# Working through a minibinder against RecX

The starting design is a small helical protein of 63 residues, and it has no well-defined seat on its target: the modelling cannot settle on one way to put the two together. That target is the regulatory protein RecX from Eubacteriales, and the sequence used may cover just one domain of it.

Target sequence: MRQRQPGKDAEKSGDIKRARHRALHILERSDRTEKELRAKLEQNYKPEAVEDAVAYVKKYHYLDDMRYTVNYLNSRGRVKSRRQVEQELLYKKGISKEILEEALQEAEPQDEREQIRRWMEKKQIHPETASQDELRKFYLFLMRRGFRSEDILSEIRVAAF

Starting design: MTFAEQAVERVRREAGPDAKKAFVVFSDFIPEESRHATNAEQIEAAERIFDLIERIEEEARRQ

A model of the two together, with the target as the first chain:
């Protein structure tokens, strides 16, 4: 009978109390999504301990994807386009589309035209004197960052006309 | 007809050889017609309109 060689799975713990304490320690330092917490716990704990720890911290609201998403939208939405923030939440943070849609109803409205005005200031775009090439480059820059065409054109057009 | 083709057709019809008017016509087209256009379609339209404006300006300088 072959001795099973120690490996990552063989070294993982089933200790429920330790997994819960690790989860609480992680969340005390910073808010996390469920997907992020699971990834950290899975490094050292067996699936049954991970599931118990996640259920525990969810029950007592230490982990809450809805709260995380609303807070992310309110904070990052001040400096990034809504589209960029949504892509980060879905594809980097592991937030479900359902939670994102609900969180968008609860989050503070963001003034994306104010964000565009800040970009105009940073890039020294003066619509009343800018060349067509400068305006084209600025428009496309913002479109690729997820700003709405209508909002961009409103800011360029108002300042120029 | 694609979104970009609609934008170019409208700008050519309404602005003719006037580069500044072309930008104005395009800026009016977007809020009227973009309700179902994707971001990629709107970028393509903008690129084609700005290329058109550049050609109009180049032609004017050669005159």
């Amino acid at each position: 009978m072959r001795q099973r060689q120690p490996g990552k799975d063989a070294e993982k713990s089933g200790d429920i109390k330790r997994a819960r304490h690790r989860a609480l320690h992680i969340l005390e330092r910073s808010d996390r999504t469920e997907k992020e917490l699971r990834a950290k716990l899975e490094q050292n704990y067996k699936p049954e301990a991970v599931e118990d720890a996640v259920a525990y911290v969810k029950k007592y609201h230490y982990l809450d994807d809805m709260r995380y998403t609303v807070n992310y939208l309110n904070s990052r939405g001040r400096v990034k386009s809504r589209r960029q923030v949504e892509q980060e939440l879905l594809y980097k943070k592991g937030i479900s589309k359902e939670i994102l849609e609900e969180a968008l109803q609860e989050a503070e409205p963001q003034d994306e035209r104010e964000q565009i005005r800040r970009w105009m200031e940073k890039k020294q775009i003066h619509p009343e004197t800018a060349s067509q090439d400068e305006l084209r480059k600025f428009y496309l820059f913002l479109m690729r960052r997820g700003f709405r065409s209508e909002d961009i054109l409103s800011e360029i057009r108002v300042a120029a006309f | 007809m694609t979104f970009a083709e609609q934008a170019v057709e409208r700008v050519r019809r309404e602005a003719g050889p006037d580069a500044k008017k072309a930008f104005v016509v395009f800026s009016d087209f977007i809020p009227e017609e973009s309700r179902h256009a994707t971001n990629a379609e709107q970028i393509e339209a903008a690129e084609r309109i700005f290329d058109l404006i550049e050609r109009i300006e180049e032609e004017a300088r050669r005159q």

All structures here are computer models, and every effect on binding is predicted from them, with nothing measured. Each variant is built on the working design, meaning the best one so far, and is compared with it.

## I30V + Q42K + F50Y

This variant comes out behind the starting design in the prediction. On the binder's second helix, Ile30 loses a methyl group. On the third, Gln42 becomes a positively charged lysine and Phe50 gains a hydroxyl. Neither design has a dependable placement on RecX, so the loss cannot be traced to a contact or to any one mutation. All three are dropped.

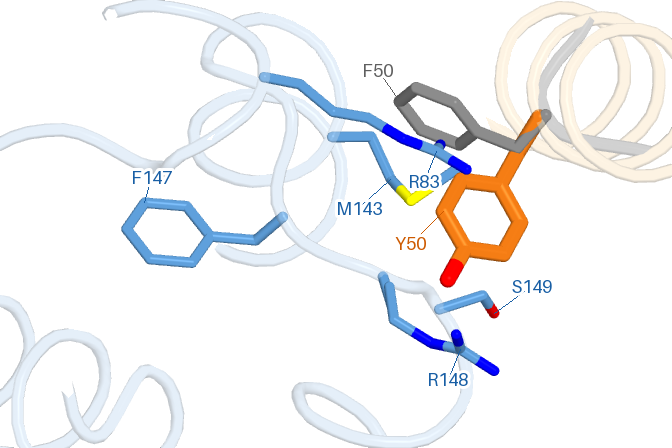
F50Y, with the old binder laid onto the new pose, showing the old side chain in gray, the new one in orange and target residues Arg83, Met143, Phe147, Arg148 and Ser149 in blue. Here and below, any dashes link polar atoms that lie close in one sampled model; the text counts only contacts that most of the models share.

## N39Y

Predicted binding is essentially unchanged. Asn39, on the binder's third helix, had no reliable contacts to speak of, whereas the tyrosine lies against the target's Arg83, Met143 and Gly146 and hydrogen-bonds to the Gly146 backbone. Tyrosine suits such a mixed surface, offering both a flat ring and a polar tip. Yet plausible contacts bring no predicted gain here, and the binder keeps Asn39.

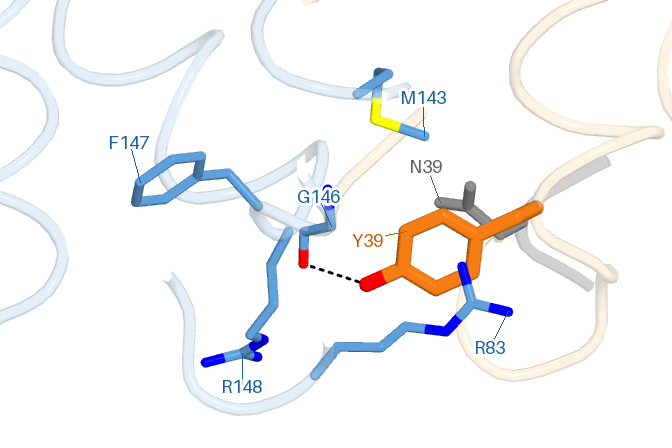
N39Y among target residues Arg83, Met143, Gly146, Phe147 and Arg148.

## I43A

Trimming Ile43 to alanine is predicted to weaken binding. The mutation removes most of a hydrophobic side chain from the binder's third helix. Lost nonpolar surface is a reasonable guess at the cause, but the complex is too uncertain before and after to show it. Isoleucine stays.

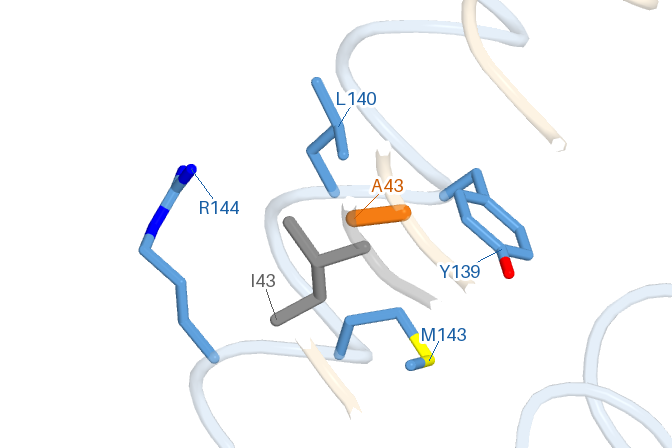
I43A beside target residues Tyr139, Leu140, Met143 and Arg144.

## I43L

With leucine at the same position, the prediction is about level. Leucine has the size and greasiness of isoleucine but branches at a different carbon. Taken with the alanine result, this suggests that bulk matters more than exact shape at binder position 43, although the docking remains unresolved. The starting design is still the working design.

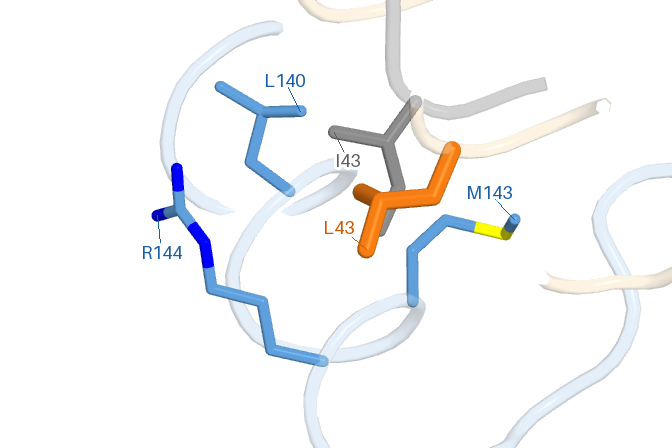
I43L near target residues Leu140, Met143 and Arg144.

## F26T

Predicted binding is weaker with threonine in place of Phe26. The binder's second helix trades a large aromatic ring for a small polar side chain that branches close to the backbone, a shape helices tend to disfavor. Either change could matter, and there are no trustworthy contacts to decide between them. Phe26 is retained.

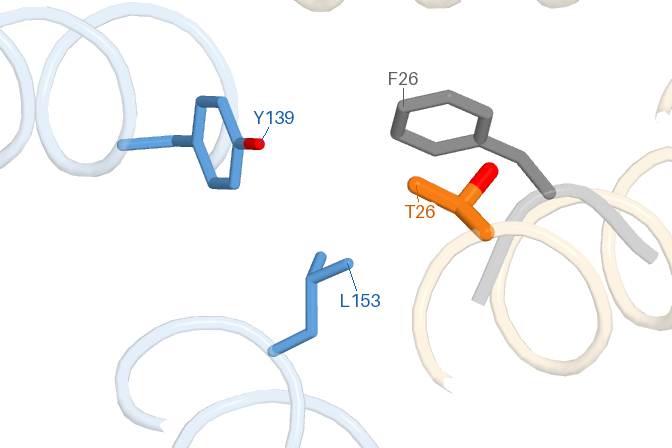
F26T with the target's Tyr139 and Leu153.

## V24Q

This mutation makes no real difference to predicted binding. It replaces a short hydrophobic side chain on the binder's second helix with a longer, polar one. The binder still finds no definite position, so the tie says little about what this site prefers, and valine remains.

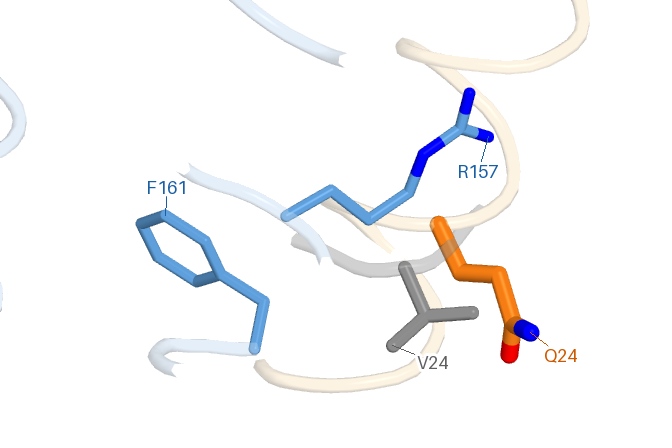
V24Q next to the target's Arg157 and Phe161.

## D28W + N39F + I43V

Together these mutations are predicted to weaken binding. The binder gives up a negative charge at position 28 on its second helix, gains aromatic rings at 28 and 39, and loses a little bulk at 43. The last change echoes I43A, but nothing here isolates it. The added rings do not settle the binder onto RecX, and the set is discarded.

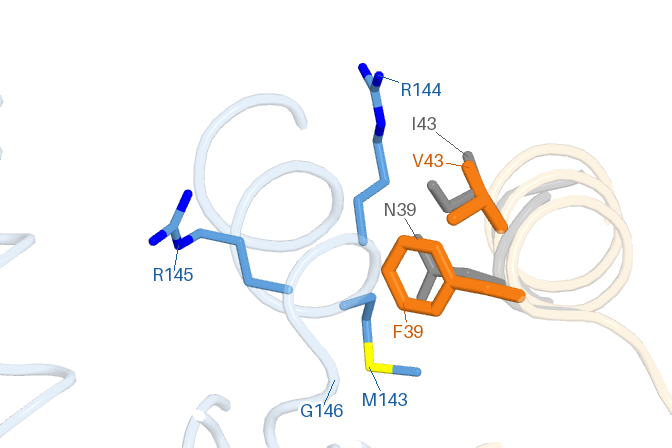
N39F and I43V, with the old binder laid onto the new pose, alongside target residues Met143, Arg144, Arg145 and Gly146.

## A46V

The variant comes out neither ahead nor behind in the prediction. Valine adds two methyl groups at position 46 on the binder's third helix. The extra volume seems to be tolerated, though with the placement still in doubt there is no sign that it fills a gap. Alanine is kept.

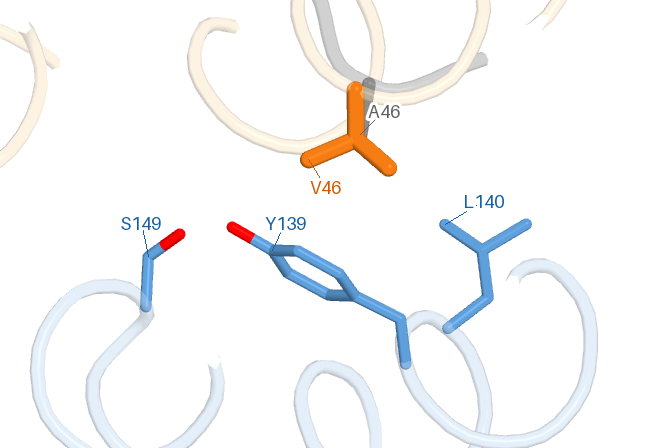
A46V near target residues Tyr139, Leu140 and Ser149.

## Q42M

Methionine at position 42 falls behind in the prediction. It is about as long as the binder's original glutamine but lacks the amide that can donate and accept hydrogen bonds. That polar group may be useful, although neither model is firm enough to say how. The starting sequence carries on unchanged.

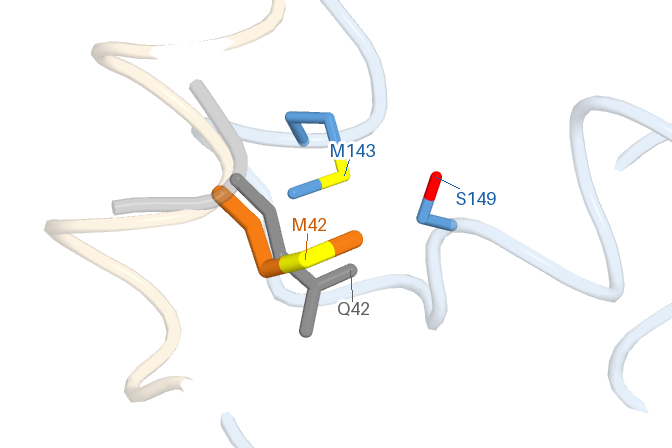
Q42M with the target's Met143 and Ser149.

## K21L

Swapping Lys21 for leucine is predicted to strengthen binding. The binder now takes up a definable position on RecX, yet Leu21, on its second helix, makes no consistent contact with the target. The benefit is therefore probably indirect. Leucine might steady the binder's fold, or removing a positive charge might ease the approach to an arginine-rich surface. K21L goes into the working design.

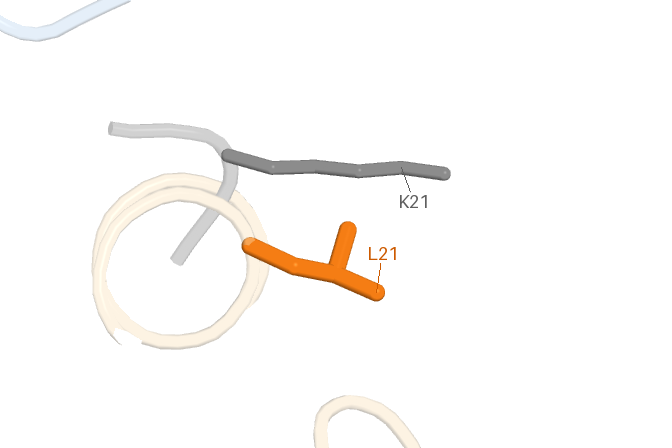
K21L, with no target residue close enough to be drawn.

## E47Y

Predicted binding is much weaker with this mutation. In the working design, Glu47 on the binder's third helix rests against the target's Leu140 and forms a salt bridge, a pairing of opposite charges, with its Arg144. Tyrosine cannot make that pairing, and its broad, rigid ring may fit poorly in the space. The binder loses its defined placement, so the mutation is rejected.

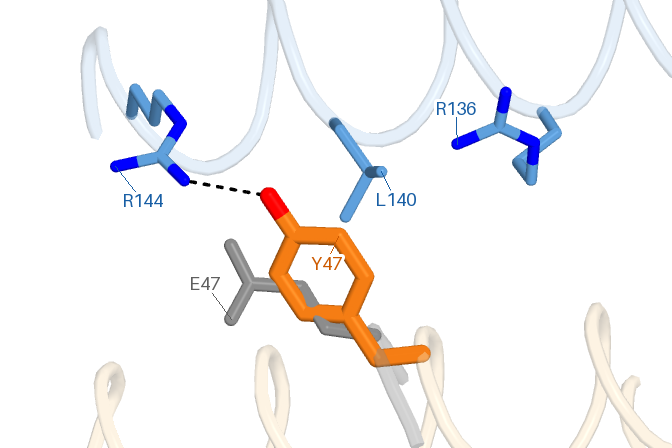
E47Y among target residues Arg136, Leu140 and Arg144.

## F26Y + P31L + E47W

This combination lands far behind in the prediction. Beforehand, the binder's Phe26 leans on the target's Tyr139, its Pro31 sits against Glu150 and Leu153, and its Glu47 pairs with Arg144. All three side chains get larger, and the complex no longer resolves into a reliable arrangement. Tryptophan at 47 is a natural suspect after the tyrosine result, but the other two may contribute. None is carried forward.

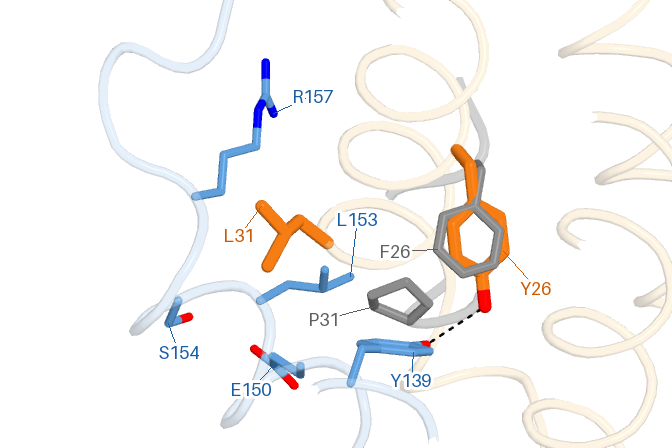
F26Y and P31L beside target residues Tyr139, Glu150, Leu153, Ser154 and Arg157.

## E47M

Methionine at position 47 is predicted to strengthen binding by a wide margin. The salt bridge to the target's Arg144 disappears, but the new side chain keeps the contact with Leu140 and also reaches Arg136 and Tyr139. The bridge is evidently dispensable. Since methionine succeeds where tyrosine fails, the likely preference is for a slim, flexible, nonpolar chain that can mold itself to this patch.

The binder also shifts as a whole. Its Phe23 gains contacts with the target's Ile156 and Arg157, and its Val24 meets Arg157 too. Meanwhile its Phe26 leaves the target's Tyr139, and its Ser27 and Pro31 leave Leu153. Some of the gain may come from this reseating. E47M joins K21L in the working design.

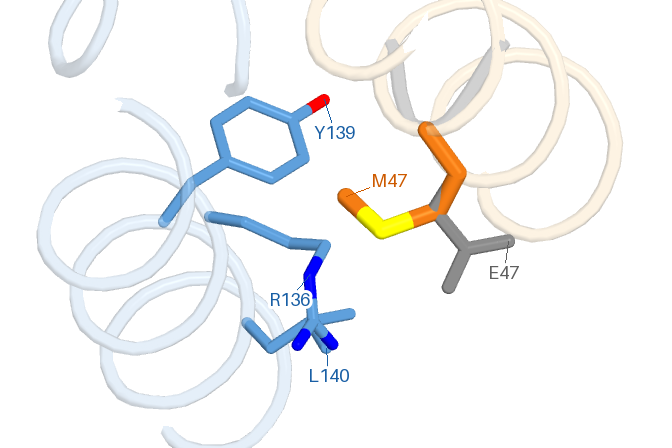
E47M, with the old binder laid onto the new pose, against target residues Arg136, Tyr139 and Leu140.

## K20L

Here predicted binding becomes far weaker. Lys20, on the binder's second helix, lies against Phe161 at the very end of the target chain, and with leucine the docking turns uncertain again. Lysine can lay its long carbon chain along an aromatic ring and bring its positive charge near the ring face, which a shorter, neutral leucine may be unable to match. The same substitution thus has opposite predicted effects at neighboring positions. Lys20 stays.

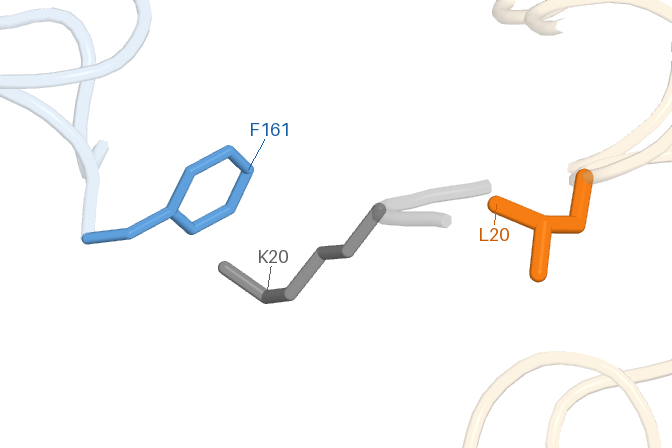
K20L, with the variant laid onto the earlier design's pose, beside the target's Phe161.

## V24I + P31A + I53L

This trio comes out far ahead in the prediction. Each new binder residue keeps its predecessor's partners on the target: Ile24 meets Arg157 and Phe161, Ala31 meets Glu150, and Leu53 meets Gln132. The fresh contact is elsewhere, at the binder's Glu57, which now nestles against Gln132 and hydrogen-bonds to it.

Isoleucine offers more nonpolar surface than valine, while alanine and leucine generally suit helices better than proline and isoleucine do. A snugger fit and steadier helices could explain the gain, but no single mutation can be credited. All three enter the working design.

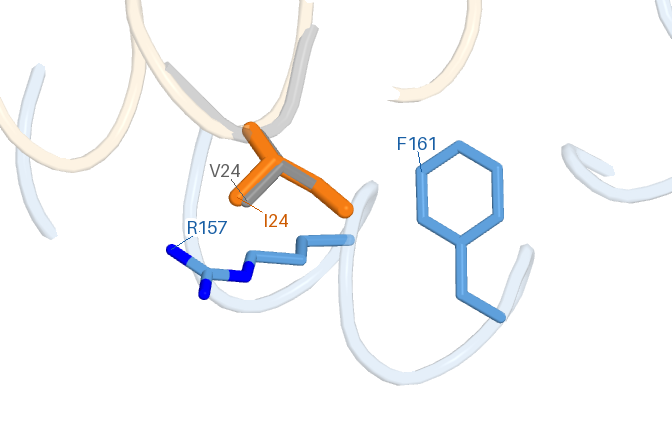
V24I against the target's Arg157 and Phe161.

## I24V + S34D + N39S

The prediction puts this variant behind the working design. Back as valine, binder residue 24 still touches the target's Arg157 and Phe161. In the loop after the binder's second helix, Ser34 only grazed the target's Glu150. Aspartate there gains a salt bridge to Arg148 but also places its negative charge close to that glutamate. At binder position 39, asparagine's contact with the target's Met143 gives way to a serine that just brushes Met143 and Arg83.

Repulsion and looser packing may outweigh the new salt bridge, though their shares cannot be separated. The mutations are set aside.

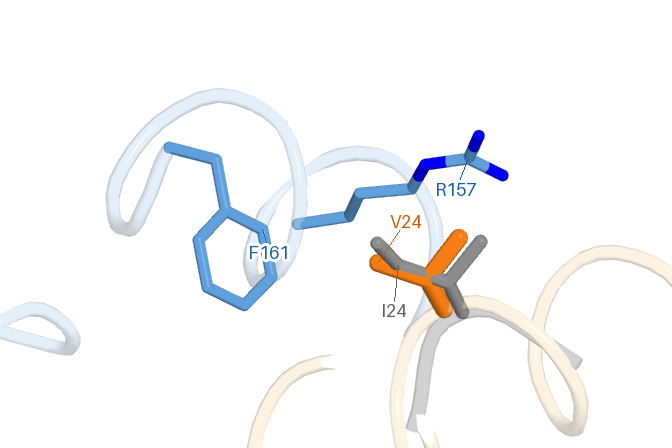
I24V with the target's Arg157 and Phe161.

## E57A

Predicted binding holds roughly steady. Alanine on the binder's third helix gives up both the hydrogen bond and the close contact that Glu57 makes with the target's Gln132. Water can often replace a polar partner at the edge of an interface, which may be why the loss costs so little. It also suggests that this bond was not the main source of the gain from V24I + P31A + I53L. With no improvement, Glu57 remains.

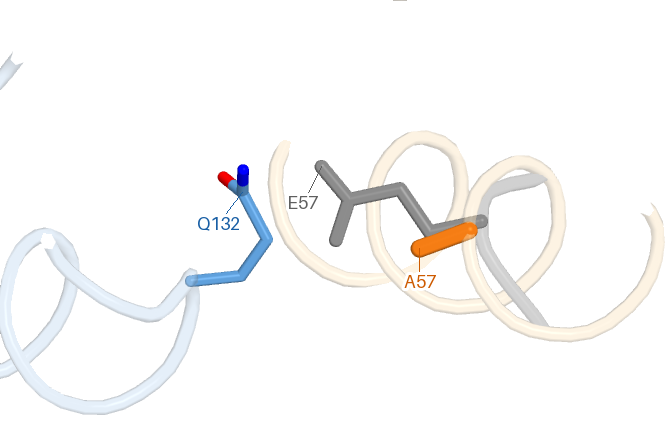
E57A near the target's Gln132.

## D28T + Q42I + M47K

These mutations are predicted to weaken binding sharply. In the working design, the binder's Asp28 forms a salt bridge with the target's Arg157, Gln42 rests on Ser149, and Met47 covers Arg136, Tyr139 and Leu140. The variant removes the negative charge, replaces a polar amide with a branched hydrocarbon, and brings a positive charge to a largely nonpolar patch flanked by arginines. Any of these could contribute, and the binder's position is no longer well defined. None is kept.

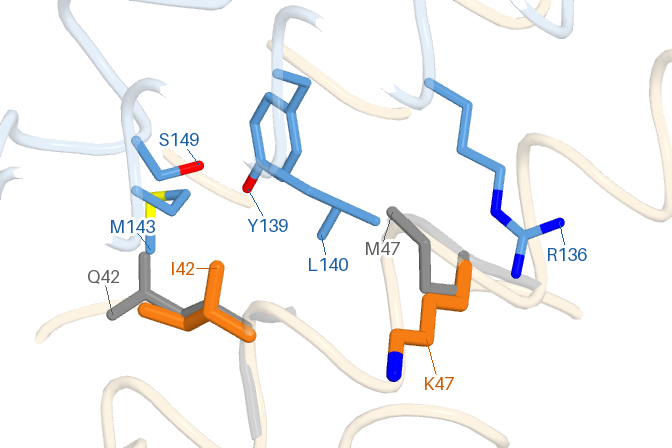
M47K and Q42I among target residues Arg136, Tyr139, Leu140, Met143 and Ser149.

## The final design

The best design overall carries K21L + V24I + P31A + E47M + I53L. Its predicted binding is far stronger than the starting design's, and its interface is modelled with confidence.

Final design: MTFAEQAVERVRREAGPDAKLAFIVFSDFIAEESRHATNAEQIEAAMRIFDLLERIEEEARRQ

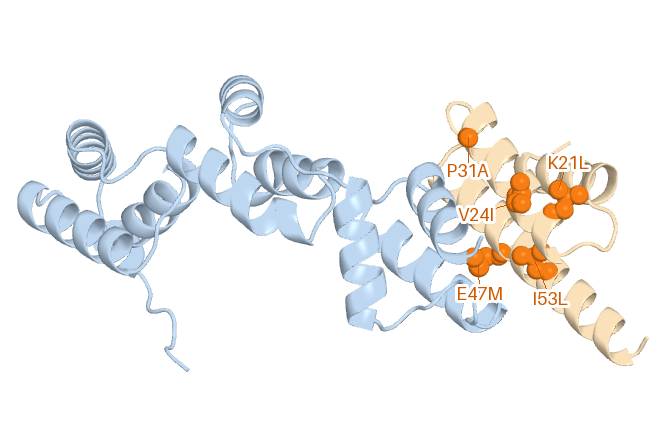
The whole final complex, with the target in pale blue, the binder in pale orange and the side chains that differ from the start as orange spheres.

## What RecX wants from a binder

The predictions favor two helices that present a mostly nonpolar face with acidic residues alongside it. On the binder's third helix, the clearest preference is a flexible, uncharged methionine at 47, over the target's Arg136, Tyr139 and Leu140. Around it, the binder's aromatic Phe50 meets Leu135, Arg136 and Tyr139, its small Ala46 meets Tyr139, and its bulky Ile43 and polar Asn39 meet Met143. The binder's Gln42 sits on the target's Ser149, and its Leu53 on Gln132.

On the second helix, the binder's hydrophobic Phe23, Ile24, Phe26 and Ile30 together cover the target's Leu153, Ile156, Arg157 and Phe161, with Ala31 against Glu150. The predictions favor lysine at binder position 20, against the target's Phe161, and leucine at 21, despite its lack of a lasting contact.

The target's arginines receive polar partners: the binder's Ser27 and Asp28 for Arg157, and its Asp51 and Glu54 for Arg136. These appear in the model but were not tested singly, while the hydrogen bond from the binder's Glu57 looks optional.

The predictions argue against tyrosine at binder position 47, leucine at 20 and, in the loosely placed starting design, small residues at 26 or 43 and methionine at 42. Tryptophan or lysine at 47 and an acid near the target's Glu150 are also suspect, though each was tried only in combination. Overall, the predictions favor side chains that fit this surface closely, and an extra hydrogen bond or salt bridge is no guarantee of a gain.